# Mutating a minibinder against a GYD domain

The target is a GYD domain superfamily protein from the Terrabacteria group.

Target sequence: MTFVTLVRLTTEGAKTIGEGRKRYEAYEKLVNDAGGRVVAAYGLLGEYDIVTVTELPNEKAAARIALAAGSRGTVSTQTLTAIPIKEFYDMAEEAVGAAKAAR

Starting binder: MTAGELLKKYINESNFSEEDKEFLKMLIDSILKEDLSDREILKSLRRFARKAFDLEDKKTAFKIIRRVRREVLGEDDEEEEEEEEELLNN

All structures and binding outcomes here are computed predictions, not measurements.

## p.Phe48Leu

What happens when p.Phe48Leu removes an aromatic ring from binder helix 3? The design ranks far worse than its parent, the starting binder, and is dropped. Phe48 rests against target Leu67 and Ala68, whereas the leucine version cannot be placed reliably on the target. Both side chains are hydrophobic, so the ring's size or flat shape probably matters.

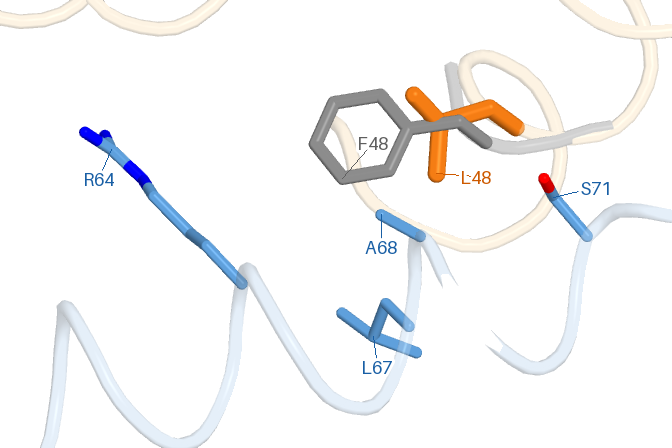
Binder p.Phe48Leu, with the old side chain gray, the new one orange, and target Arg64, Leu67, Ala68 and Ser71 blue. Throughout, dashed lines are the polar contacts of just the one model drawn; the text counts only contacts that most of the models share.

## p.Glu19Ala, p.Ser44Ala and p.Ala52Gly

Suppose three side chains shrink, through p.Glu19Ala in helix 2 and p.Ser44Ala and p.Ala52Gly in helix 3: what follows? This design ranks far worse, and the parent stays. Alanine cannot keep binder Glu19's salt bridge to target Lys60, and glycine tends to destabilize helices, although positions 44 and 52 only graze the target. No dependable complex emerges, and no single mutation can be blamed.

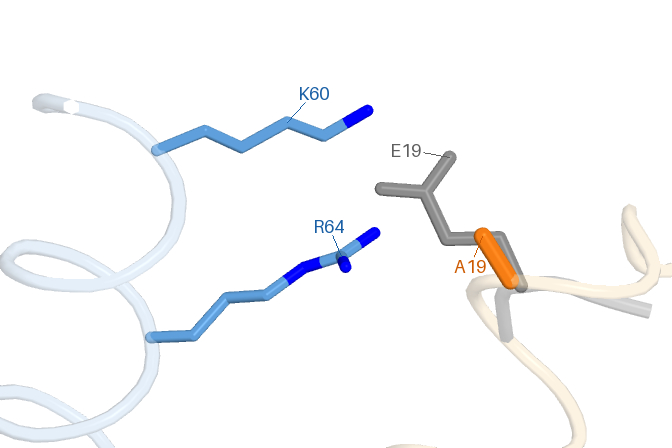
Binder p.Glu19Ala beside target Lys60 and Arg64.

## p.Glu34Asp

How does p.Glu34Asp fare, keeping a negative charge in helix 2 on a shorter side chain? It ranks far worse and is discarded. Binder Glu34 lies against target Arg23 and Ala26 and forms a salt bridge with target Arg72. With aspartate the docking becomes uncertain, suggesting that the charge needs glutamate's extra reach.

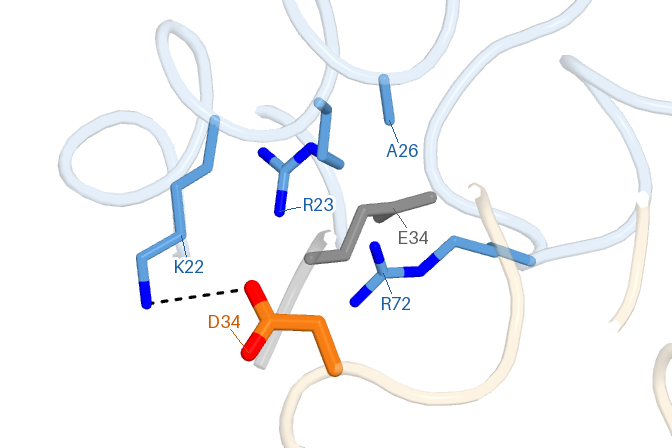
Binder p.Glu34Asp among target Lys22, Arg23, Ala26 and Arg72.

## p.Glu34Gln and p.Arg47Tyr

What if p.Glu34Gln keeps the length without the charge, alongside p.Arg47Tyr in helix 3? The pair ranks far worse, leaving the parent in place. Glutamine cannot form the salt bridge to target Arg72, and tyrosine is unlikely to copy binder Arg47's hydrogen bonds to the backbone of target Ser71 and Arg72. Either loss could explain why no convincing complex is predicted.

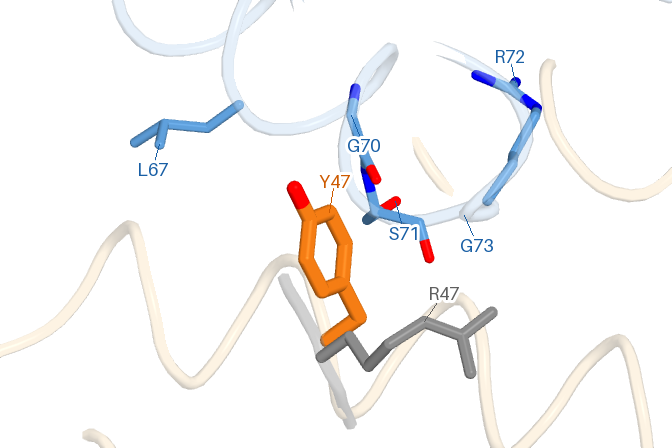
Binder p.Arg47Tyr, overlaid on the parent's pose, near target Leu67, Ser71 and Arg72.

## p.Ser44Ala and p.Glu84Leu

Where does p.Ser44Ala land when paired with p.Glu84Leu in helix 5? The design ranks better and becomes the parent. Binder Ala44 only brushes target Ser71 and Arg72, as serine does, and position 84 has no lasting target contact before or after. Alanine may steady helix 3, but the contacts do not explain the gain, and neither mutation is tested alone.

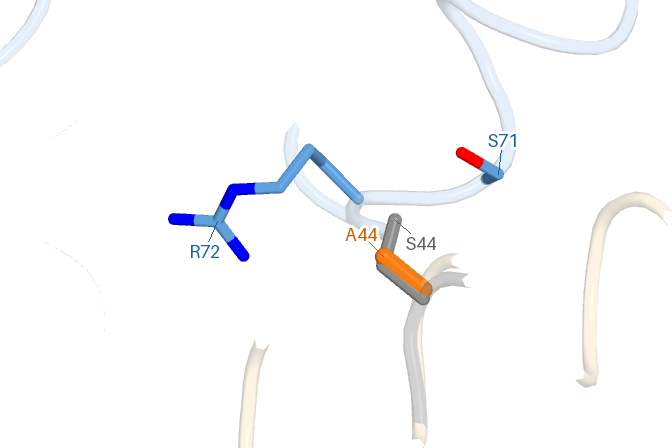
Binder p.Ser44Ala next to target Ser71 and Arg72.

## p.Ser30Leu

What does a larger, hydrophobic side chain do in helix 2, with p.Ser30Leu? The result ranks far worse and is not kept. Binder Ser30 hydrogen-bonds to the backbone of target Ala26 and sits against target Leu30. Leucine lacks the hydroxyl and may be too bulky for so close an approach, which would account for the uncertain placement of this design.

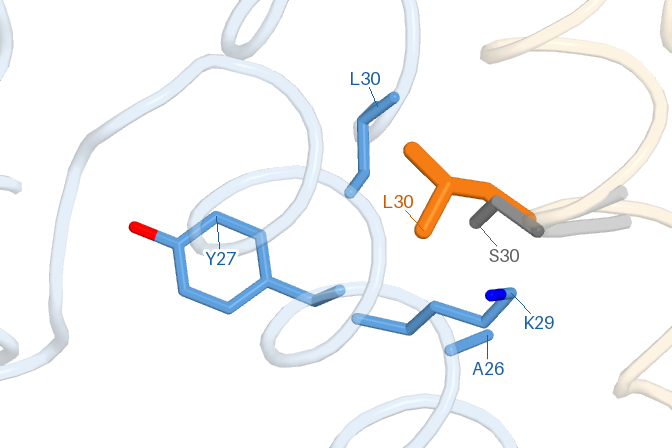
Binder p.Ser30Leu, overlaid on the parent's pose, with target Ala26, Tyr27, Lys29 and Leu30.

## p.Asp20Gln, p.Lys33Glu and p.Arg47Glu

How does the binder respond when p.Asp20Gln removes one charge while p.Lys33Glu and p.Arg47Glu reverse two others? It ranks far worse, so the parent stands. In helix 2, Asp20 pairs with target Arg64 and Lys33 lies along target Glu25, Ala26 and Lys29, while in helix 3 Arg47 hydrogen-bonds to the target backbone. No reliable arrangement remains, but with three sites disturbed, the cause is unresolved.

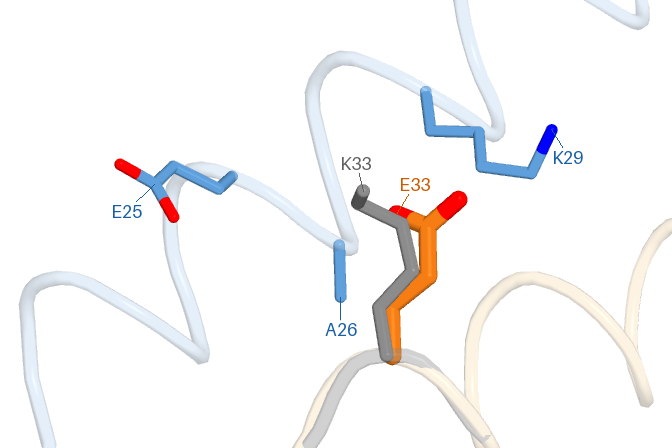
Binder p.Lys33Glu, overlaid on the parent's pose, beside target Glu25, Ala26 and Lys29.

## p.Asp20Glu, p.Phe23Trp and p.Leu27Phe

What comes of enlarging three helix 2 residues with p.Asp20Glu, p.Phe23Trp and p.Leu27Phe? The combination ranks far worse and is set aside. In the parent, Asp20 forms its salt bridge with target Arg64, Phe23 presses on target Leu30 and Arg64, and Leu27 meets target Ala68. Each mutation preserves chemical character, so the loss of a trustworthy complex may reflect altered geometry somewhere along this strip.

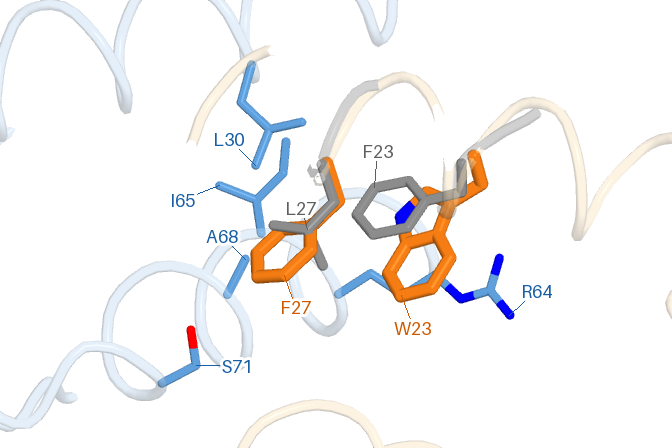
Binder p.Phe23Trp and p.Leu27Phe, overlaid on the parent's pose, facing target Leu30, Arg64, Ile65 and Ala68.

## p.Asp29Val and p.Phe48Met

Which way do p.Asp29Val in helix 2 and p.Phe48Met in helix 3 move the design? Together they rank far worse, and neither is retained. Binder Asp29 hardly reaches target Lys29, whereas Phe48 in this parent contacts target Arg64, Leu67 and Ala68. As with leucine at 48, the docking is unreliable, making the missing ring the likelier cause, though valine may contribute.

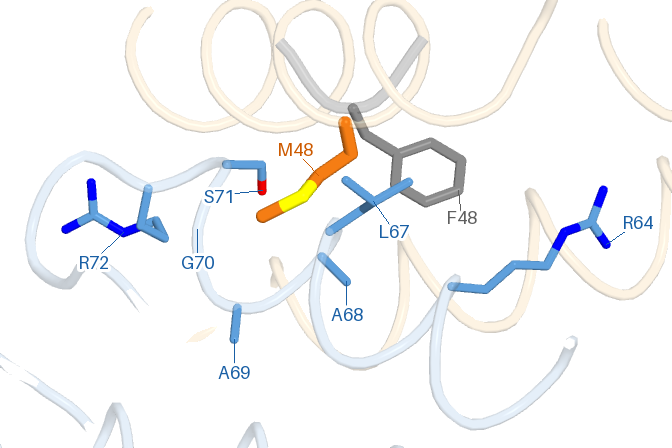
Binder p.Phe48Met, overlaid on the parent's pose, near target Arg64, Leu67, Ala68 and Ser71.

## p.Lys33Phe

What about p.Lys33Phe alone, trading a flexible, charged side chain for a ring? It ranks far worse, and the parent is unchanged. Binder Lys33 runs along target Glu25, Ala26 and Lys29. The mutant has no well-defined position on the target, so there are no new contacts to show why phenylalanine fares poorly in this parent.

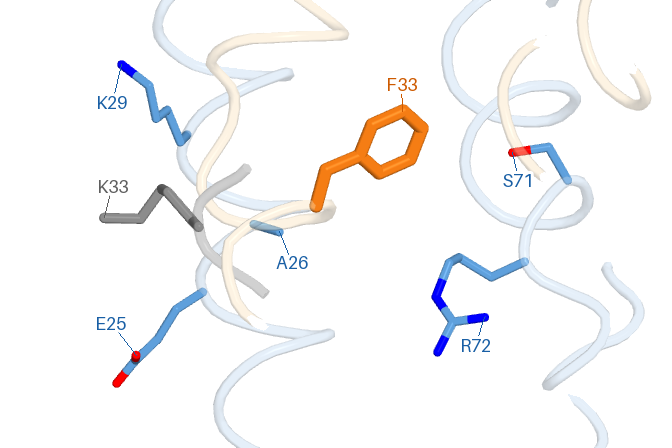
Binder p.Lys33Phe, overlaid on the parent's pose, with target Glu25, Ala26 and Lys29.

## p.Leu27Phe

How does p.Leu27Phe do without its earlier companions? This design ranks better and takes over as parent. Binder Phe27 sits on target Ala68, just as leucine does, and a broad ring plausibly covers that small side chain more fully. Nearby, binder Ser30 trades its hydrogen bond to target Ala26 for simple packing, and binder Arg47 loses its bond to the backbone of target Arg72. A rejected combination can evidently conceal a useful mutation.

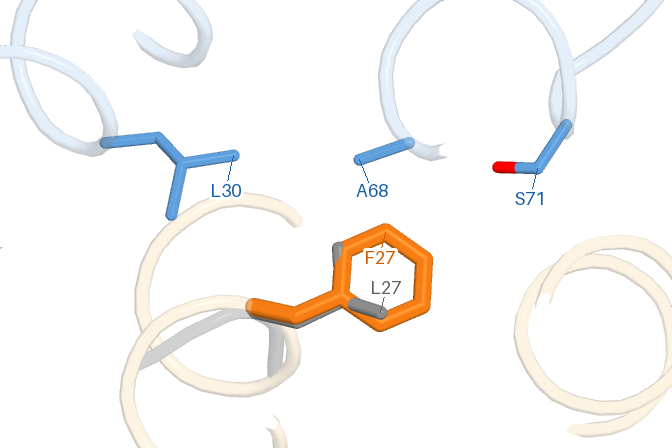
Binder p.Leu27Phe with target Leu30, Ala68 and Ser71.

## p.Phe27Leu and p.Arg47Lys

What if p.Phe27Leu reverses that step while p.Arg47Lys swaps one positive residue for another? The design ranks far worse and goes no further. The parent's Phe27 covers target Ala68, and its Arg47 hydrogen-bonds to the backbone of target Ser71. The mutant cannot be docked with confidence, yet only Lys47 distinguishes it from the previous parent, which can. Arginine's reach and hydrogen-bonding head therefore seem to matter beyond its charge.

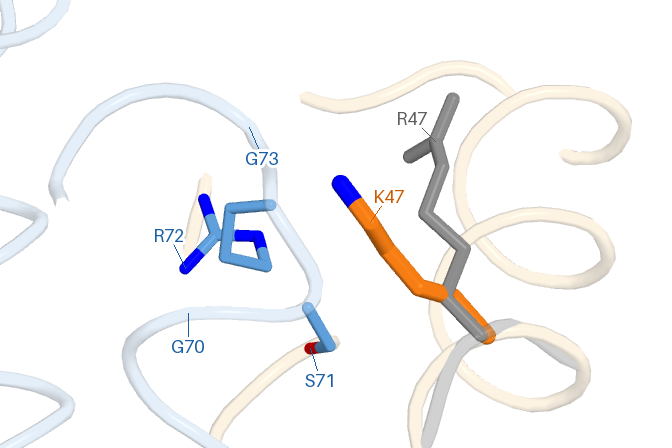
Binder p.Arg47Lys, overlaid on the parent's pose, beside target Gly70, Ser71, Arg72 and Gly73.

## p.Phe48Tyr

What is the effect of adding a hydroxyl to the helix 3 ring through p.Phe48Tyr? The mutant ranks better and is the new parent. Tyr48 keeps the contacts with target Arg64, Leu67 and Ala68, consistent with a preference for an aromatic ring. The gain may be indirect, since the hydroxyl has no evident partner. Among other shifts, binder Glu19 adds a salt bridge to target Arg64 and binder Ile31 reaches target Ala26, while binder Lys33 leaves target Lys29.

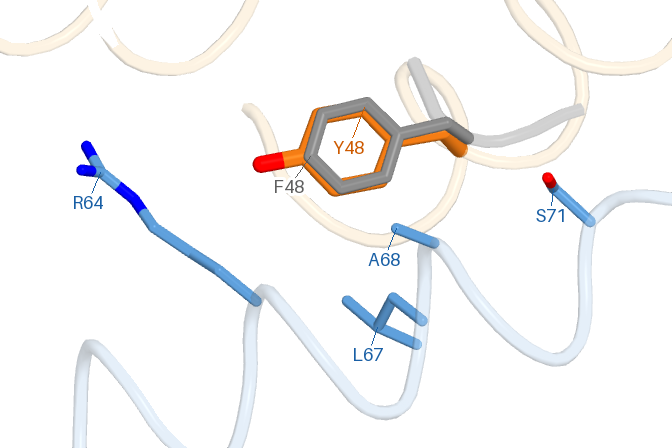
Binder p.Phe48Tyr among target Arg64, Leu67, Ala68 and Ser71.

## p.Phe23Leu and p.Tyr48Phe

Where does the design stand after p.Phe23Leu and the reversal p.Tyr48Phe? It ranks far worse, and both are discarded. Binder Phe23 nestles against target Leu30, Arg64 and Ile65. Restoring Phe48 merely recreates the previous parent, so the loss of a credible complex points to Leu23, which is probably too small to span those residues.

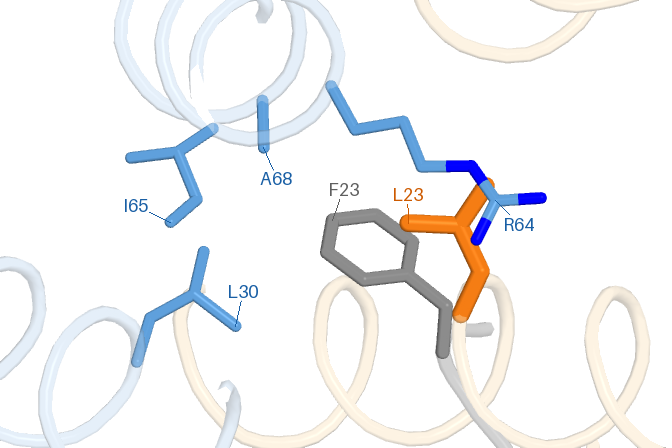
Binder p.Phe23Leu, overlaid on the parent's pose, facing target Leu30, Arg64, Ile65 and Ala68.

## p.Gly4Ala, p.Ile31Leu and p.Lys33Phe

What happens when p.Gly4Ala in helix 1 joins p.Ile31Leu and p.Lys33Phe in helix 2? The design ranks better, and all three carry forward. Binder Lys33 has no stable target contact in the parent, but Phe33 lies across target Lys22, Glu25, Ala26 and Lys29, whose side-chain carbons can support a ring. Meanwhile, binder Ile31 touches target Ala26, Tyr27, Leu30, Ala68 and Arg72, whereas Leu31 only skims that arginine. Ala4 makes no steady contact, though it may stabilize its helix.

Elsewhere, binder Phe23 gains target Ala68, binder Glu34 settles against target Lys22 and Arg23, and binder Asp35 no longer sits near the like charge of target Glu19. Since p.Lys33Phe alone ranks far worse in an earlier parent, its effect appears to depend on the surrounding sequence. No one mutation can take the credit.

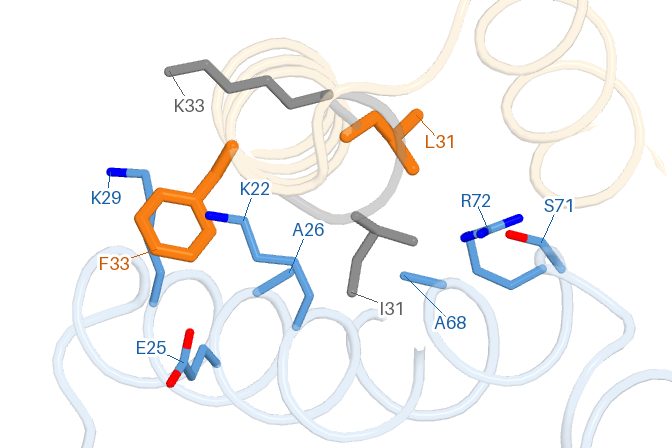
Binder p.Ile31Leu and p.Lys33Phe with target Lys22, Glu25, Ala26, Lys29, Ala68 and Arg72.

## p.Phe33Ile

How does a branched side chain compare with that ring, in p.Phe33Ile? The two designs rank about the same, and the parent keeps Phe33. Isoleucine still meets target Glu25, Ala26 and Lys29, though not Lys22, while binder Leu31 and Glu34 gain packing against target Arg72. In this setting, a nonaromatic hydrophobic residue seems sufficient.

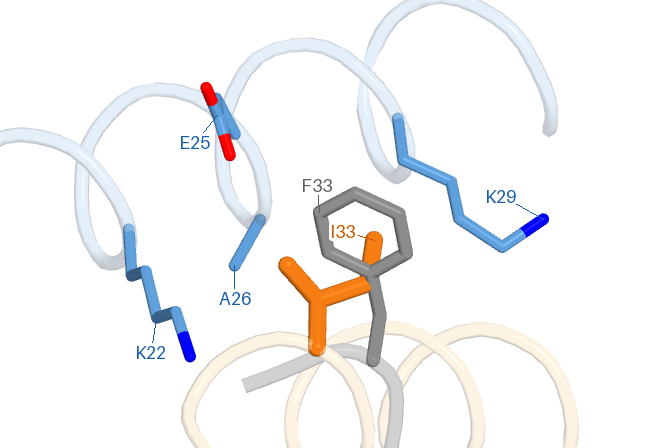
Binder p.Phe33Ile beside target Lys22, Glu25, Ala26 and Lys29.

## p.Glu34Leu and p.Lys51Asp

What follows from p.Glu34Leu in helix 2 together with p.Lys51Asp in helix 3? This pair ranks far worse and is rejected. Binder Leu34 fits against target Lys22, Arg23, Ala26 and Arg72 but forfeits glutamate's salt bridges to both arginines. Binder Asp51 scarcely reaches target Leu67, on which the longer lysine rests. Either loss may matter, although the first agrees with the other replacements of Glu34.

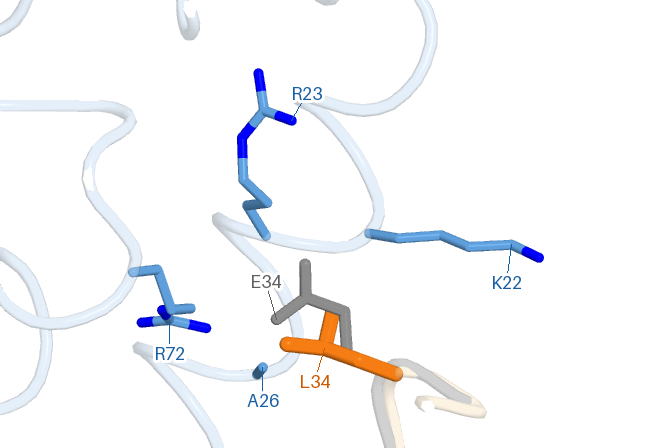
Binder p.Glu34Leu among target Lys22, Arg23, Ala26 and Arg72.

## p.Phe23Trp

What does the larger ring of p.Phe23Trp do on its own? The ranking is essentially unchanged, so Phe23 stays. Tryptophan keeps target Leu30, Arg64 and Ile65 but loses Ala68. Among other adjustments, binder Ser30 regains target Leu30, and binder Arg47 loses its hydrogen bond to target Ser71. Either ring seems acceptable here, so the earlier result with three enlarged residues may reflect p.Asp20Glu or that different parent.

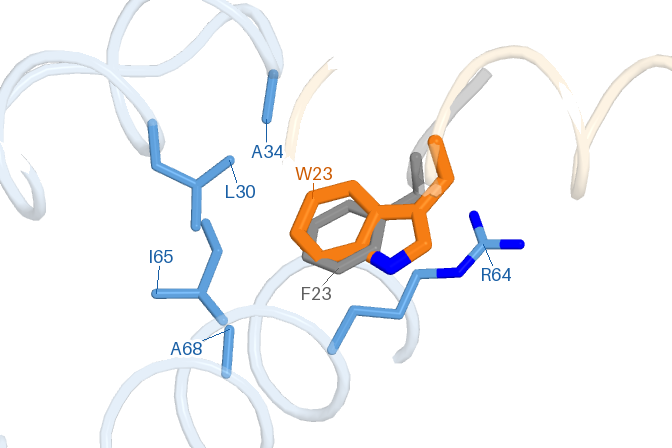
Binder p.Phe23Trp with target Leu30, Ala34, Arg64, Ile65 and Ala68.

## The resulting design and what the target wants

The best design carries p.Gly4Ala, p.Leu27Phe, p.Ile31Leu, p.Lys33Phe, p.Ser44Ala, p.Phe48Tyr and p.Glu84Leu. It ranks far better than the starting binder, and its interface is predicted with confidence.

Final binder: MTAAELLKKYINESNFSEEDKEFLKMFIDSLLFEDLSDREILKALRRYARKAFDLEDKKTAFKIIRRVRREVLGEDDEEEEEELEELLNN

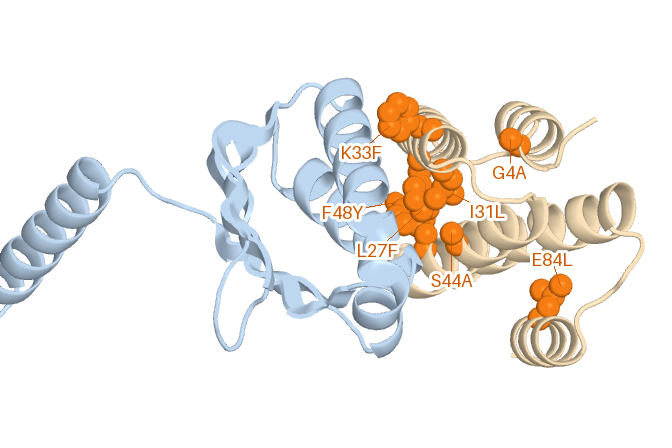
The whole final complex, with the target pale blue, the binder pale orange, and side chains that differ from the start as orange spheres.

The predictions favor an interface built on binder helices 2 and 3, with an aromatic center. Phenylalanine or tryptophan at binder position 23 covers target Leu30, Arg64 and Ile65, and phenylalanine at 27 covers target Ala68. At 48, tyrosine is preferred to phenylalanine against target Arg64, Leu67 and Ala68. Position 33 accepts phenylalanine or isoleucine, though this is seen only in the final sequence context.

Around that center, they favor acidic residues facing the target's positive charges: binder Glu34 for target Arg23 and Arg72 and, on less direct evidence, binder Glu19 and Asp20 for the patch at target Lys60 and Arg64. Binder Arg47 suits the backbone at target Ser71, and binder Lys51 may help by reaching target Leu67.

In the binder, the predictions argue against removing the rings at 23 or 48, putting a bulky leucine in place of Ser30, shortening or neutralizing Glu34, and replacing Arg47, even with lysine.